Designing a minibinder against an AraC effector-binding domain

The target is an AraC effector-binding domain-containing protein from Betaproteobacteria.

Target sequence: MEIQQTDVTPVIFTSKQLCLRDIGVFAAEQTPLLFAEIARHQLGINGPCIFVYYQVPQDAQSLFTLDICIPVSHPDAYAGDFACKTLAPIVCAVRHYQGPLTDLFNVGYAPLITEIQQSGRAFSGESREIYHLWESPESNNNQIEIQFGLIPN

Starting binder: SDRLSEEEVQFIIDFLEEYLEASDDDSDGAGVSREAVERIIRKLRRMAGKGMSLRELLEAIKNLLRDEGEDLDDIYFFLKLVIFALLYQNQR

Folding the sequences together gives this model.
């Protein structure tokens, strides 16, 4: 199991409390707007898009918080309608996945969750998806990094 | 072992049953049909006593939904729902 501590990461972001079924619509609507805002305000893209999931939903209808974040070089220049913040470091279990979106779970998530359970480490409640390369849901070339936050020892 | 406990499998079954009870027949929570979810629950019940890994569970669900002709985006969000149910069970 690969464990790492993430870096302090300044981002422009958008946040919503939503149900799981709303993620796709929210992402498709908001992610292009964030990239356009970075360009308009010359913030400088400084890394891949990051989905941050706070809190695990308690049931299928429960709301959870999703932040869609894009790392930027010049967050202090921003005066537009979105917001900037700094993602704090987390200690996380990490797995890299390449392939279509539907294999993300059985090939990416499942082995990682199994390793965490076998390790006896506790999930912190924060998880992240890092979209190092995104083409389409069907693409064999998508490169997604899964990070499960761990409670520190 | 990489096998899910009987408690974890039963929790996923219960979570999906609550999903069905909360959903209107005309509303499609994850876009996956009610009949497909009911079939998934029956499959998980048959498999629960035989032991399965999380990977085997997710693959069985994915293949069932794909064979039912469900849209790729709907399969993605339903699998994420199952993952989040398991994480909720394990939260402290």
């Amino acid at each position: 199991m690969e464990i790492q501590q993430t870096d302090v990461t300044p981002v422009i972001f958008t946040s919503k409390q939503l149900c799981l079924r709303d993620i796709g619509v929210f992402a498709a609507e908001q992610t292009p707007l964030l990239f356009a805002e970075i360009a308009r305000h010359q913030l400088g893209i400084n890394g891949p898009c990051i989905f941050v999931y706070y809190q695990v939903p308690q049931d299928a209808q429960s709301l959870f918080t999703l932040d869609i974040c894009i790392p930027v070089s010049h967050p202090d220049a921003y005066a537009g309608d979105f917001a900037c913040k700094t993602l704090a470091p987390i200690v996380c279990a990490v797995r890299h996945y390449q392939g279509p979106l539907t294999d993300l779970f059985n090939v990416g998530y499942a082995p990682l969750i199994t390793e965490i359970q076998q390790s006896g480490r506790a999930f912190s409640g924060e998880s992240r998806e890092i979209y190092h390369l995104w083409e389409s849901p069907e693409s064999n070339n998508n490169q997604i990094e899964i990070q499960f936050g761990l409670i520190p020892n | 072992s990489d096998r899910l406990s009987e408690e974890e499998v039963q929790f996923i079954i219960d979570f999906l049953e609550e999903y069905l009870e909360a959903s209107d027949d005309d509303s499609d929570g994850a876009g996956v049909s009610r009949e497909a979810v009911e079939r998934i629950i029956r499959k998980l019940r048959r498999m629960a006593g035989k032991g399965m890994s999380l990977r085997e569970l997710l693959e069985a669900i994915k293949n069932l939904l794909r064979d039912e002709g469900e849209d790729l985006d709907d399969i993605y969000f339903f699998l994420k729902l199952v993952i989040f149910a398991l994480l909720y069970q394990n939260q402290r």

Every structure and change in binding described here is a computed prediction, not a measurement.

1. I83L/F84Y is expected to be a weaker binder than the starting design, which remains the template. On binder helix 4, L83 keeps target Y109 and I113 and adds F105. Y84 leaves target L20, Y53 and P57 for F123, F148 and a hydrogen bond to S127. The new contacts may not repay the lost packing, although either substitution could be responsible.

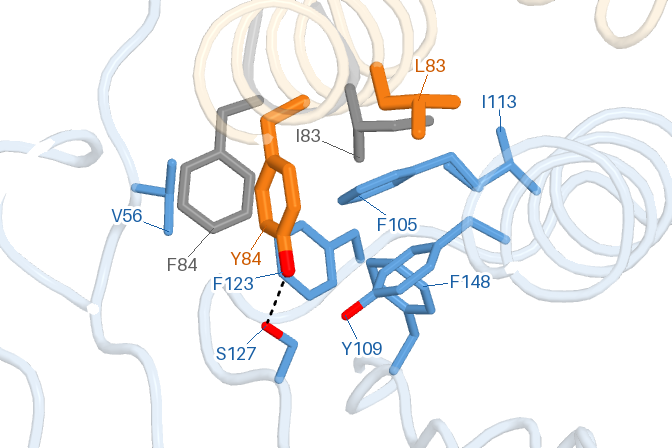
I83L/F84Y near target V56, F105, F123 and S127, with old side chains gray, new ones orange and target residues blue. Each close-up shows one of several predicted models, with close polar atoms joined by dashes; a bond that most other predictions lack is treated as absent in the text.

2. L87F/Y88F also gives a weaker predicted binder. Both positions lie late in helix 4. F87 loses the leucine's contact with target V56, which F88 picks up, and binder F84 comes away from target P57. A rigid ring may fit the hydrophobic patch around position 87 less well than leucine.

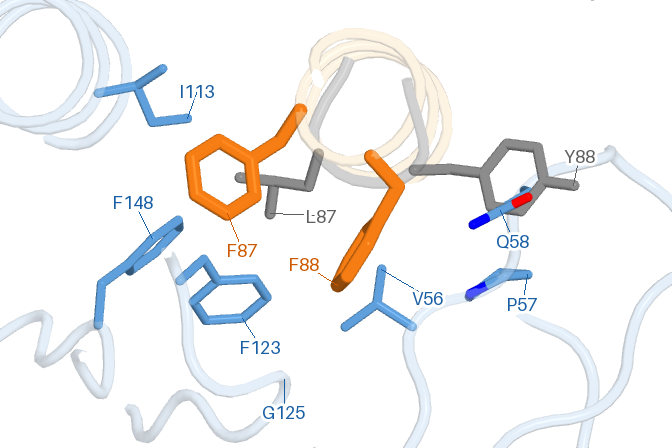
L87F/Y88F with target V56, Q58, I113, F123 and F148.

3. A22Y/K80R is expected to be a stronger binder and becomes the template. Y22, on helix 1, touches target Q61 as alanine did. R80, on helix 4, keeps the salt bridge to target E129 and the packing against L20, Y53 and F105, and adds a hydrogen bond to Y109. Arginine offers the same charge with more hydrogen-bond donors, a plausible advantage, though its effect is not isolated.

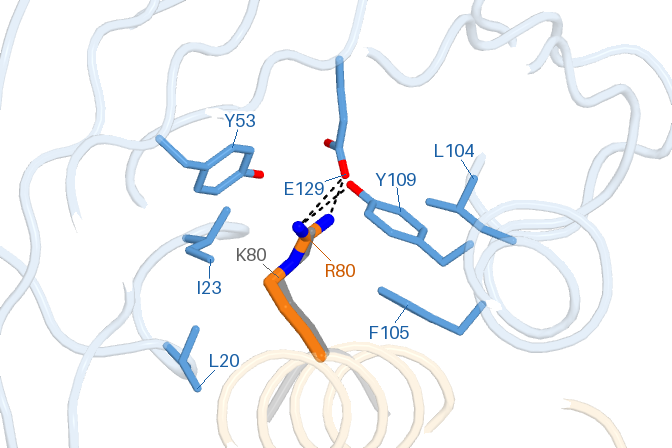
K80R among target L20, Y53, F105, Y109 and E129.

4. With L54Y/R55K, the prediction is a weaker binder. On helix 3, Y54 keeps target A110 and I113, reaches T114 and hydrogen-bonds to Q117. K55, however, only grazes target N106, where arginine rested, and binder F77 loses target L20 and R21. These losses may outweigh the tyrosine's longer reach.

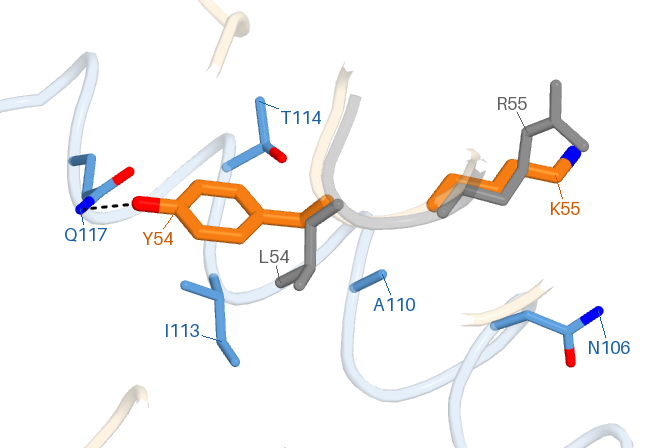
L54Y/R55K beside target N106, A110, I113, T114 and Q117.

5. Y76R/L81Y is expected to bind about as well as the template and is not kept. Within helix 4, R76 stays on target L101 but trades F105 for T102, while Y81 adds D59 to the leucine's contacts with target L20 and A60. Binder L72 loses target P137 and E138, so gains and losses may cancel.

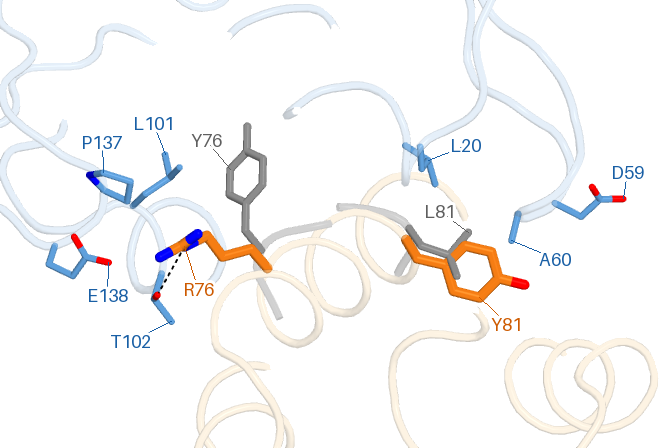
Y76R/L81Y with target L20, D59, A60, L101 and T102.

6. The mutant D28Q/L54F is predicted to be a weaker binder. Binder loop position 28 makes no lasting contact with the target before or after, and F54 meets target A110 and I113 just as leucine did. The ring may fit this helical surface less well, but the contacts offer no clear explanation.

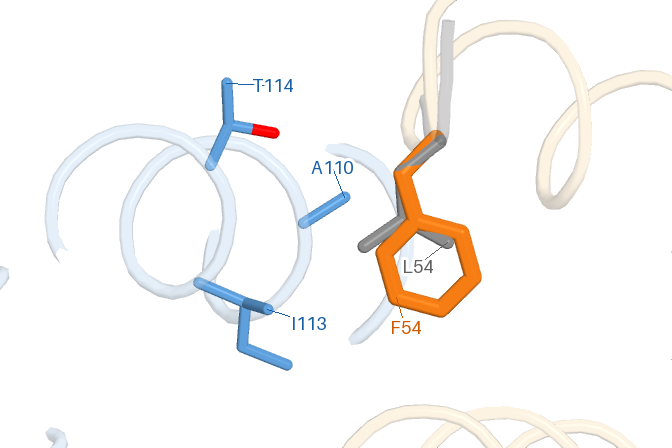
L54F against target A110, I113 and T114.

7. E8P/L58F is likewise expected to be a weaker binder. Position 8 loses a glancing contact with target Q117, while F58, on helix 3, keeps target F105 and N106 and adds A110. Proline lacks a backbone amide hydrogen and could unsettle helix 1, or the phenylalanine could be too bulky.

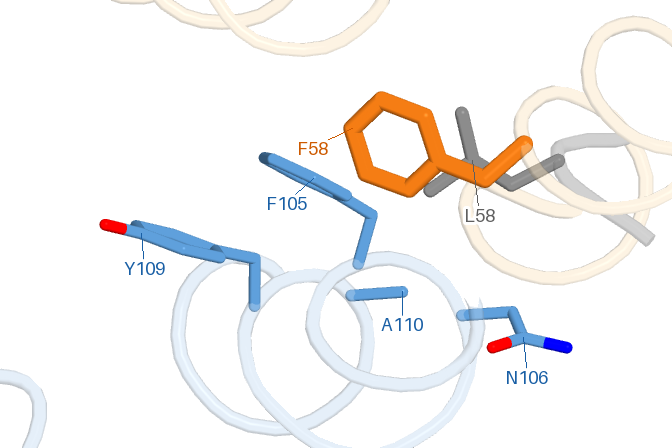
L58F near target F105, N106, Y109 and A110.

8. R55Q/F84Y is expected to be a much stronger binder, and both substitutions join the template. Q55 still lies against target N106 and now hydrogen-bonds to its backbone. Y84 keeps target L20 and P57, unlike in mutant 1, and adds V56. A polar anchor on helix 3 and broader ring packing on helix 4 could both contribute; their shares cannot be separated.

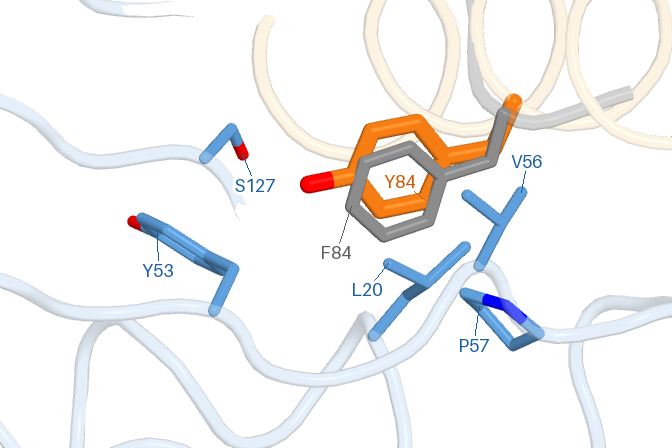
F84Y with target L20, Y53, V56, P57 and S127.

9. For I83L/A85S, a much weaker binder is predicted. L83 touches the same target residues as isoleucine, F105, Y109 and I113, and S85, also on helix 4, merely brushes Q58. As in mutant 1, binder Y84 gains target S127 and F148, hinting that leucine at 83 shifts its neighbour. Serine may also destabilize the helix relative to alanine.

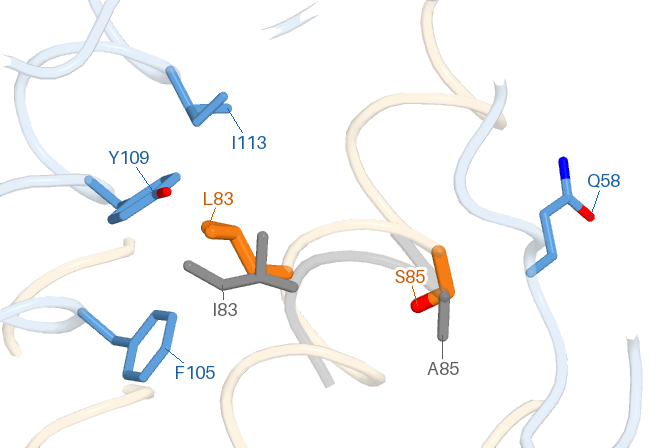
I83L/A85S with target Q58, F105, Y109 and I113.

10. F77A/Y88Q leaves expected binding about the same, and the template stands. On helix 4, A77 still reaches target L20 and R21 but loses A60. Q88 replaces the tyrosine's packing on target V56 with a hydrogen bond to its backbone, and also bonds to Q58. Either both rings are dispensable, or the new bonds offset the lost surface.

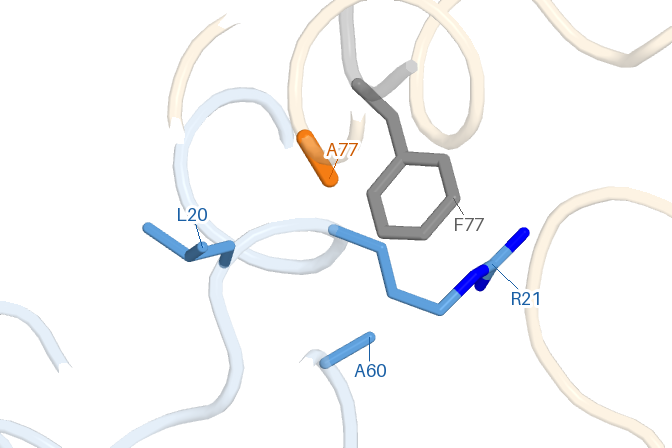
F77A beside target L20, R21 and A60.

11. A85S/Q91S is expected to be a much weaker binder. S85 has no stable target contact, and shortening residue 91, at the end of helix 4, nearly removes its contact with target F123. That loss may matter, but A85S also appears in mutant 9, so a cost to the helix itself is plausible.

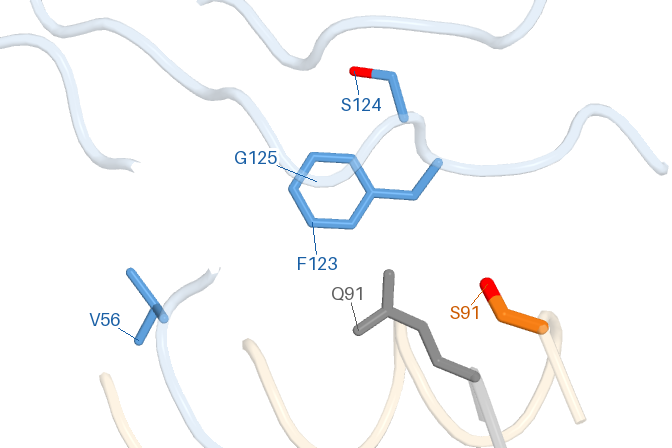
Q91S near target F123, S124 and G125.

12. Y19E/A30P makes no clear difference to predicted binding and is not carried forward. On helix 1, Y19 only skimmed target R21 and A60, and E19 now sits near the like-charged D59. Loop residue 30 stays in faint contact with target R21. Binder R80 gains hydrogen bonds to target Y53 and Y109, perhaps balancing any repulsion at this edge.

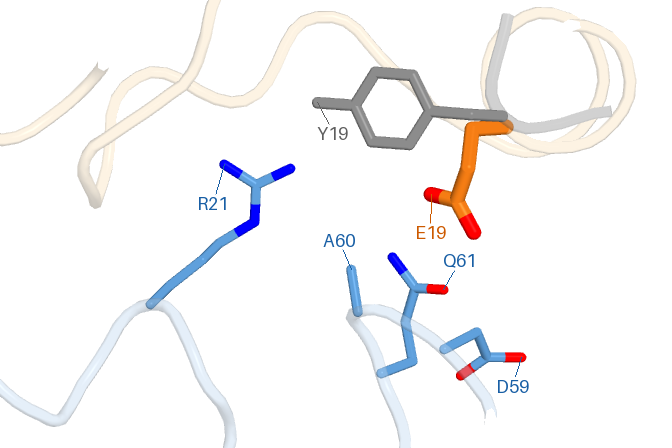
Y19E near target R21, D59, A60 and Q61.

13. F77W/Y88F yields a weaker predicted binder. Despite its size, W77 loses target A60 and keeps only L20 and R21. F88 adds target P57 to V56 and Q58. Y88F also features in mutant 2, so the hydroxyl may be useful beside this partly polar loop, though neither mutant tests it alone.

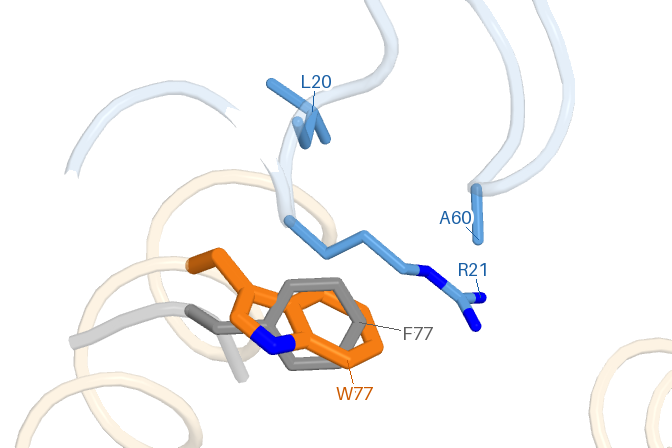
F77W beside target L20, R21 and A60.

14. Y19F/L58T is expected to be a weaker binder. F19 settles against target A60, but T58 loses target F105 and retains only N106. Threonine is shorter and more polar than leucine and less suited to a helix, so it probably covers this aromatic patch poorly.

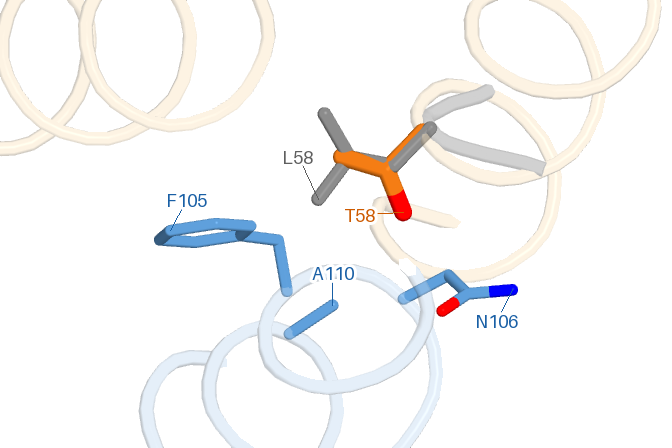
L58T with target F105, N106 and A110.

15. With L81Q/L87Y, expect a much weaker binder. Q81 loses target D59 and puts a polar amide beside L20. Y87 leaves target I113 for F123 and G125, hydrogen-bonding to the glycine's backbone. Both substitutions replace a leucine with something more polar, and the new bond probably cannot repay the disturbed hydrophobic packing.

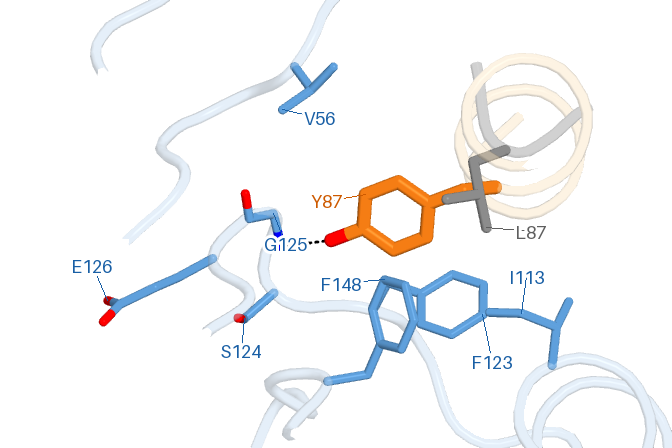
L87Y among target I113, F123, G125 and F148.

16. D2E/L54E is predicted to be a far weaker binder. Residue 2, in the binder's opening loop, stays marginal near target Q118. E54 gives up target A110 and I113 for hydrogen bonds to T114 and Q117. Leaving a nonpolar patch and partly stripping water from a charge is the likelier source of the loss.

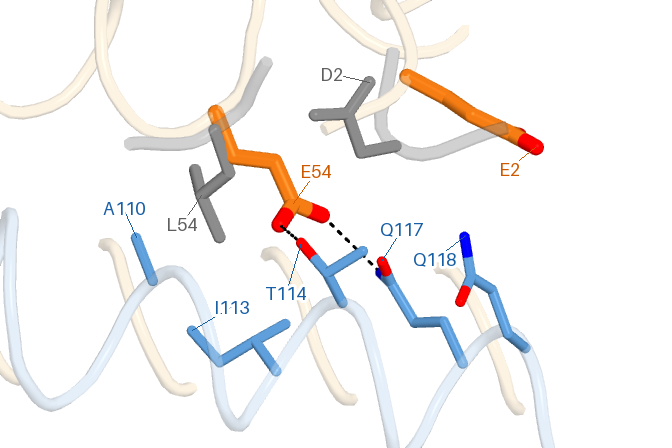
D2E/L54E with target A110, I113, T114, Q117 and Q118.

17. For G29E/Y88D, the expectation is again a much weaker binder. Loop residue E29 gains a hydrogen bond from its backbone to target R21, but D88 scarcely reaches target V56 and Q58. Since glutamine is tolerated there in mutant 10, aspartate's short reach or charge is a likelier problem than the missing ring alone.

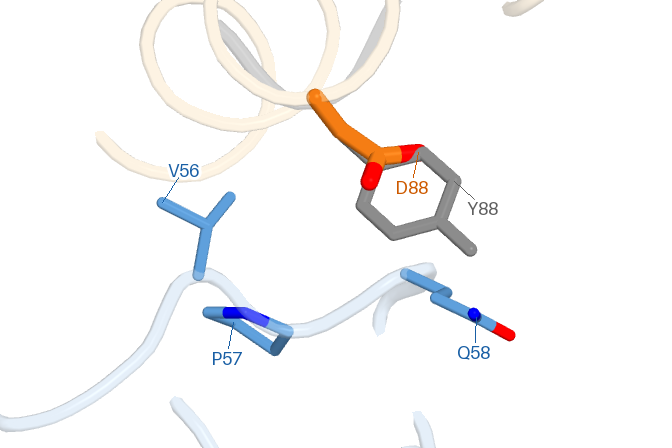
Y88D beside target V56, P57 and Q58.

18. L54K/L81Y is expected to be a much weaker binder. K54 keeps target I113 and hydrogen-bonds to Q117 but loses A110. Y81 meets target L20, D59 and A60, as leucine does. L81Y also occurs in the neutral mutant 5, so suspicion falls on placing a charge at 54.

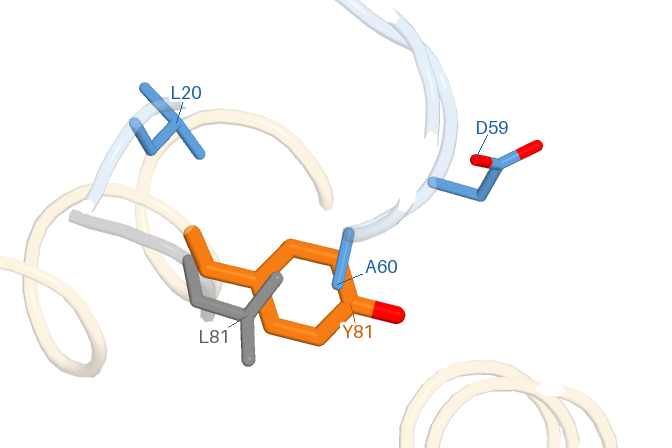
L81Y against target L20, D59 and A60.

The best design overall is mutant 8, which carries A22Y/R55Q/K80R/F84Y. Its interface is modelled with confidence, and it is expected to be a much stronger binder than the starting design.

Final binder: SDRLSEEEVQFIIDFLEEYLEYSDDDSDGAGVSREAVERIIRKLRRMAGKGMSLQELLEAIKNLLRDEGEDLDDIYFFLRLVIYALLYQNQR

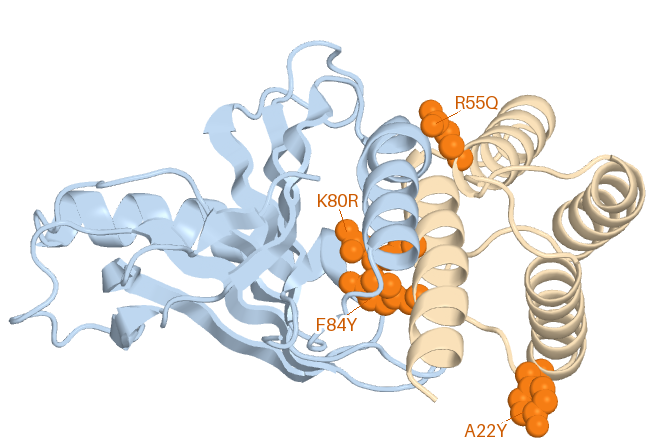
The final complex, with the target pale blue, the binder pale orange and side chains that differ from the start as orange spheres.

The predictions favor a largely hydrophobic interface carried by binder helices 3 and 4. Aliphatic side chains suit its core: binder L54 on target A110 and I113, binder L58, L79 and I83 around target F105, binder L81 on target L20, and binder L87 on target I113 and F148. They also favor tyrosine at 84, lying against target L20, V56 and P57, together with glutamine at 55, bonded to the backbone of target N106. Arginine at 80 pairs with target E129, and lysine at 62 with target D103. Position 88 appears to need a side chain that reaches target V56 and Q58 and can hydrogen-bond, such as tyrosine or glutamine.

Because the substitutions come in pairs, these preferences are inferences. With that caution, the predictions favor avoiding rings or charges at 54, rings at 87, threonine or phenylalanine at 58, leucine at 83, aspartate at 88, and serine at 85 or 91. New hydrogen bonds accompany the improvements when the substituted residue keeps its packing, but they do not deliver a predicted gain when they replace it.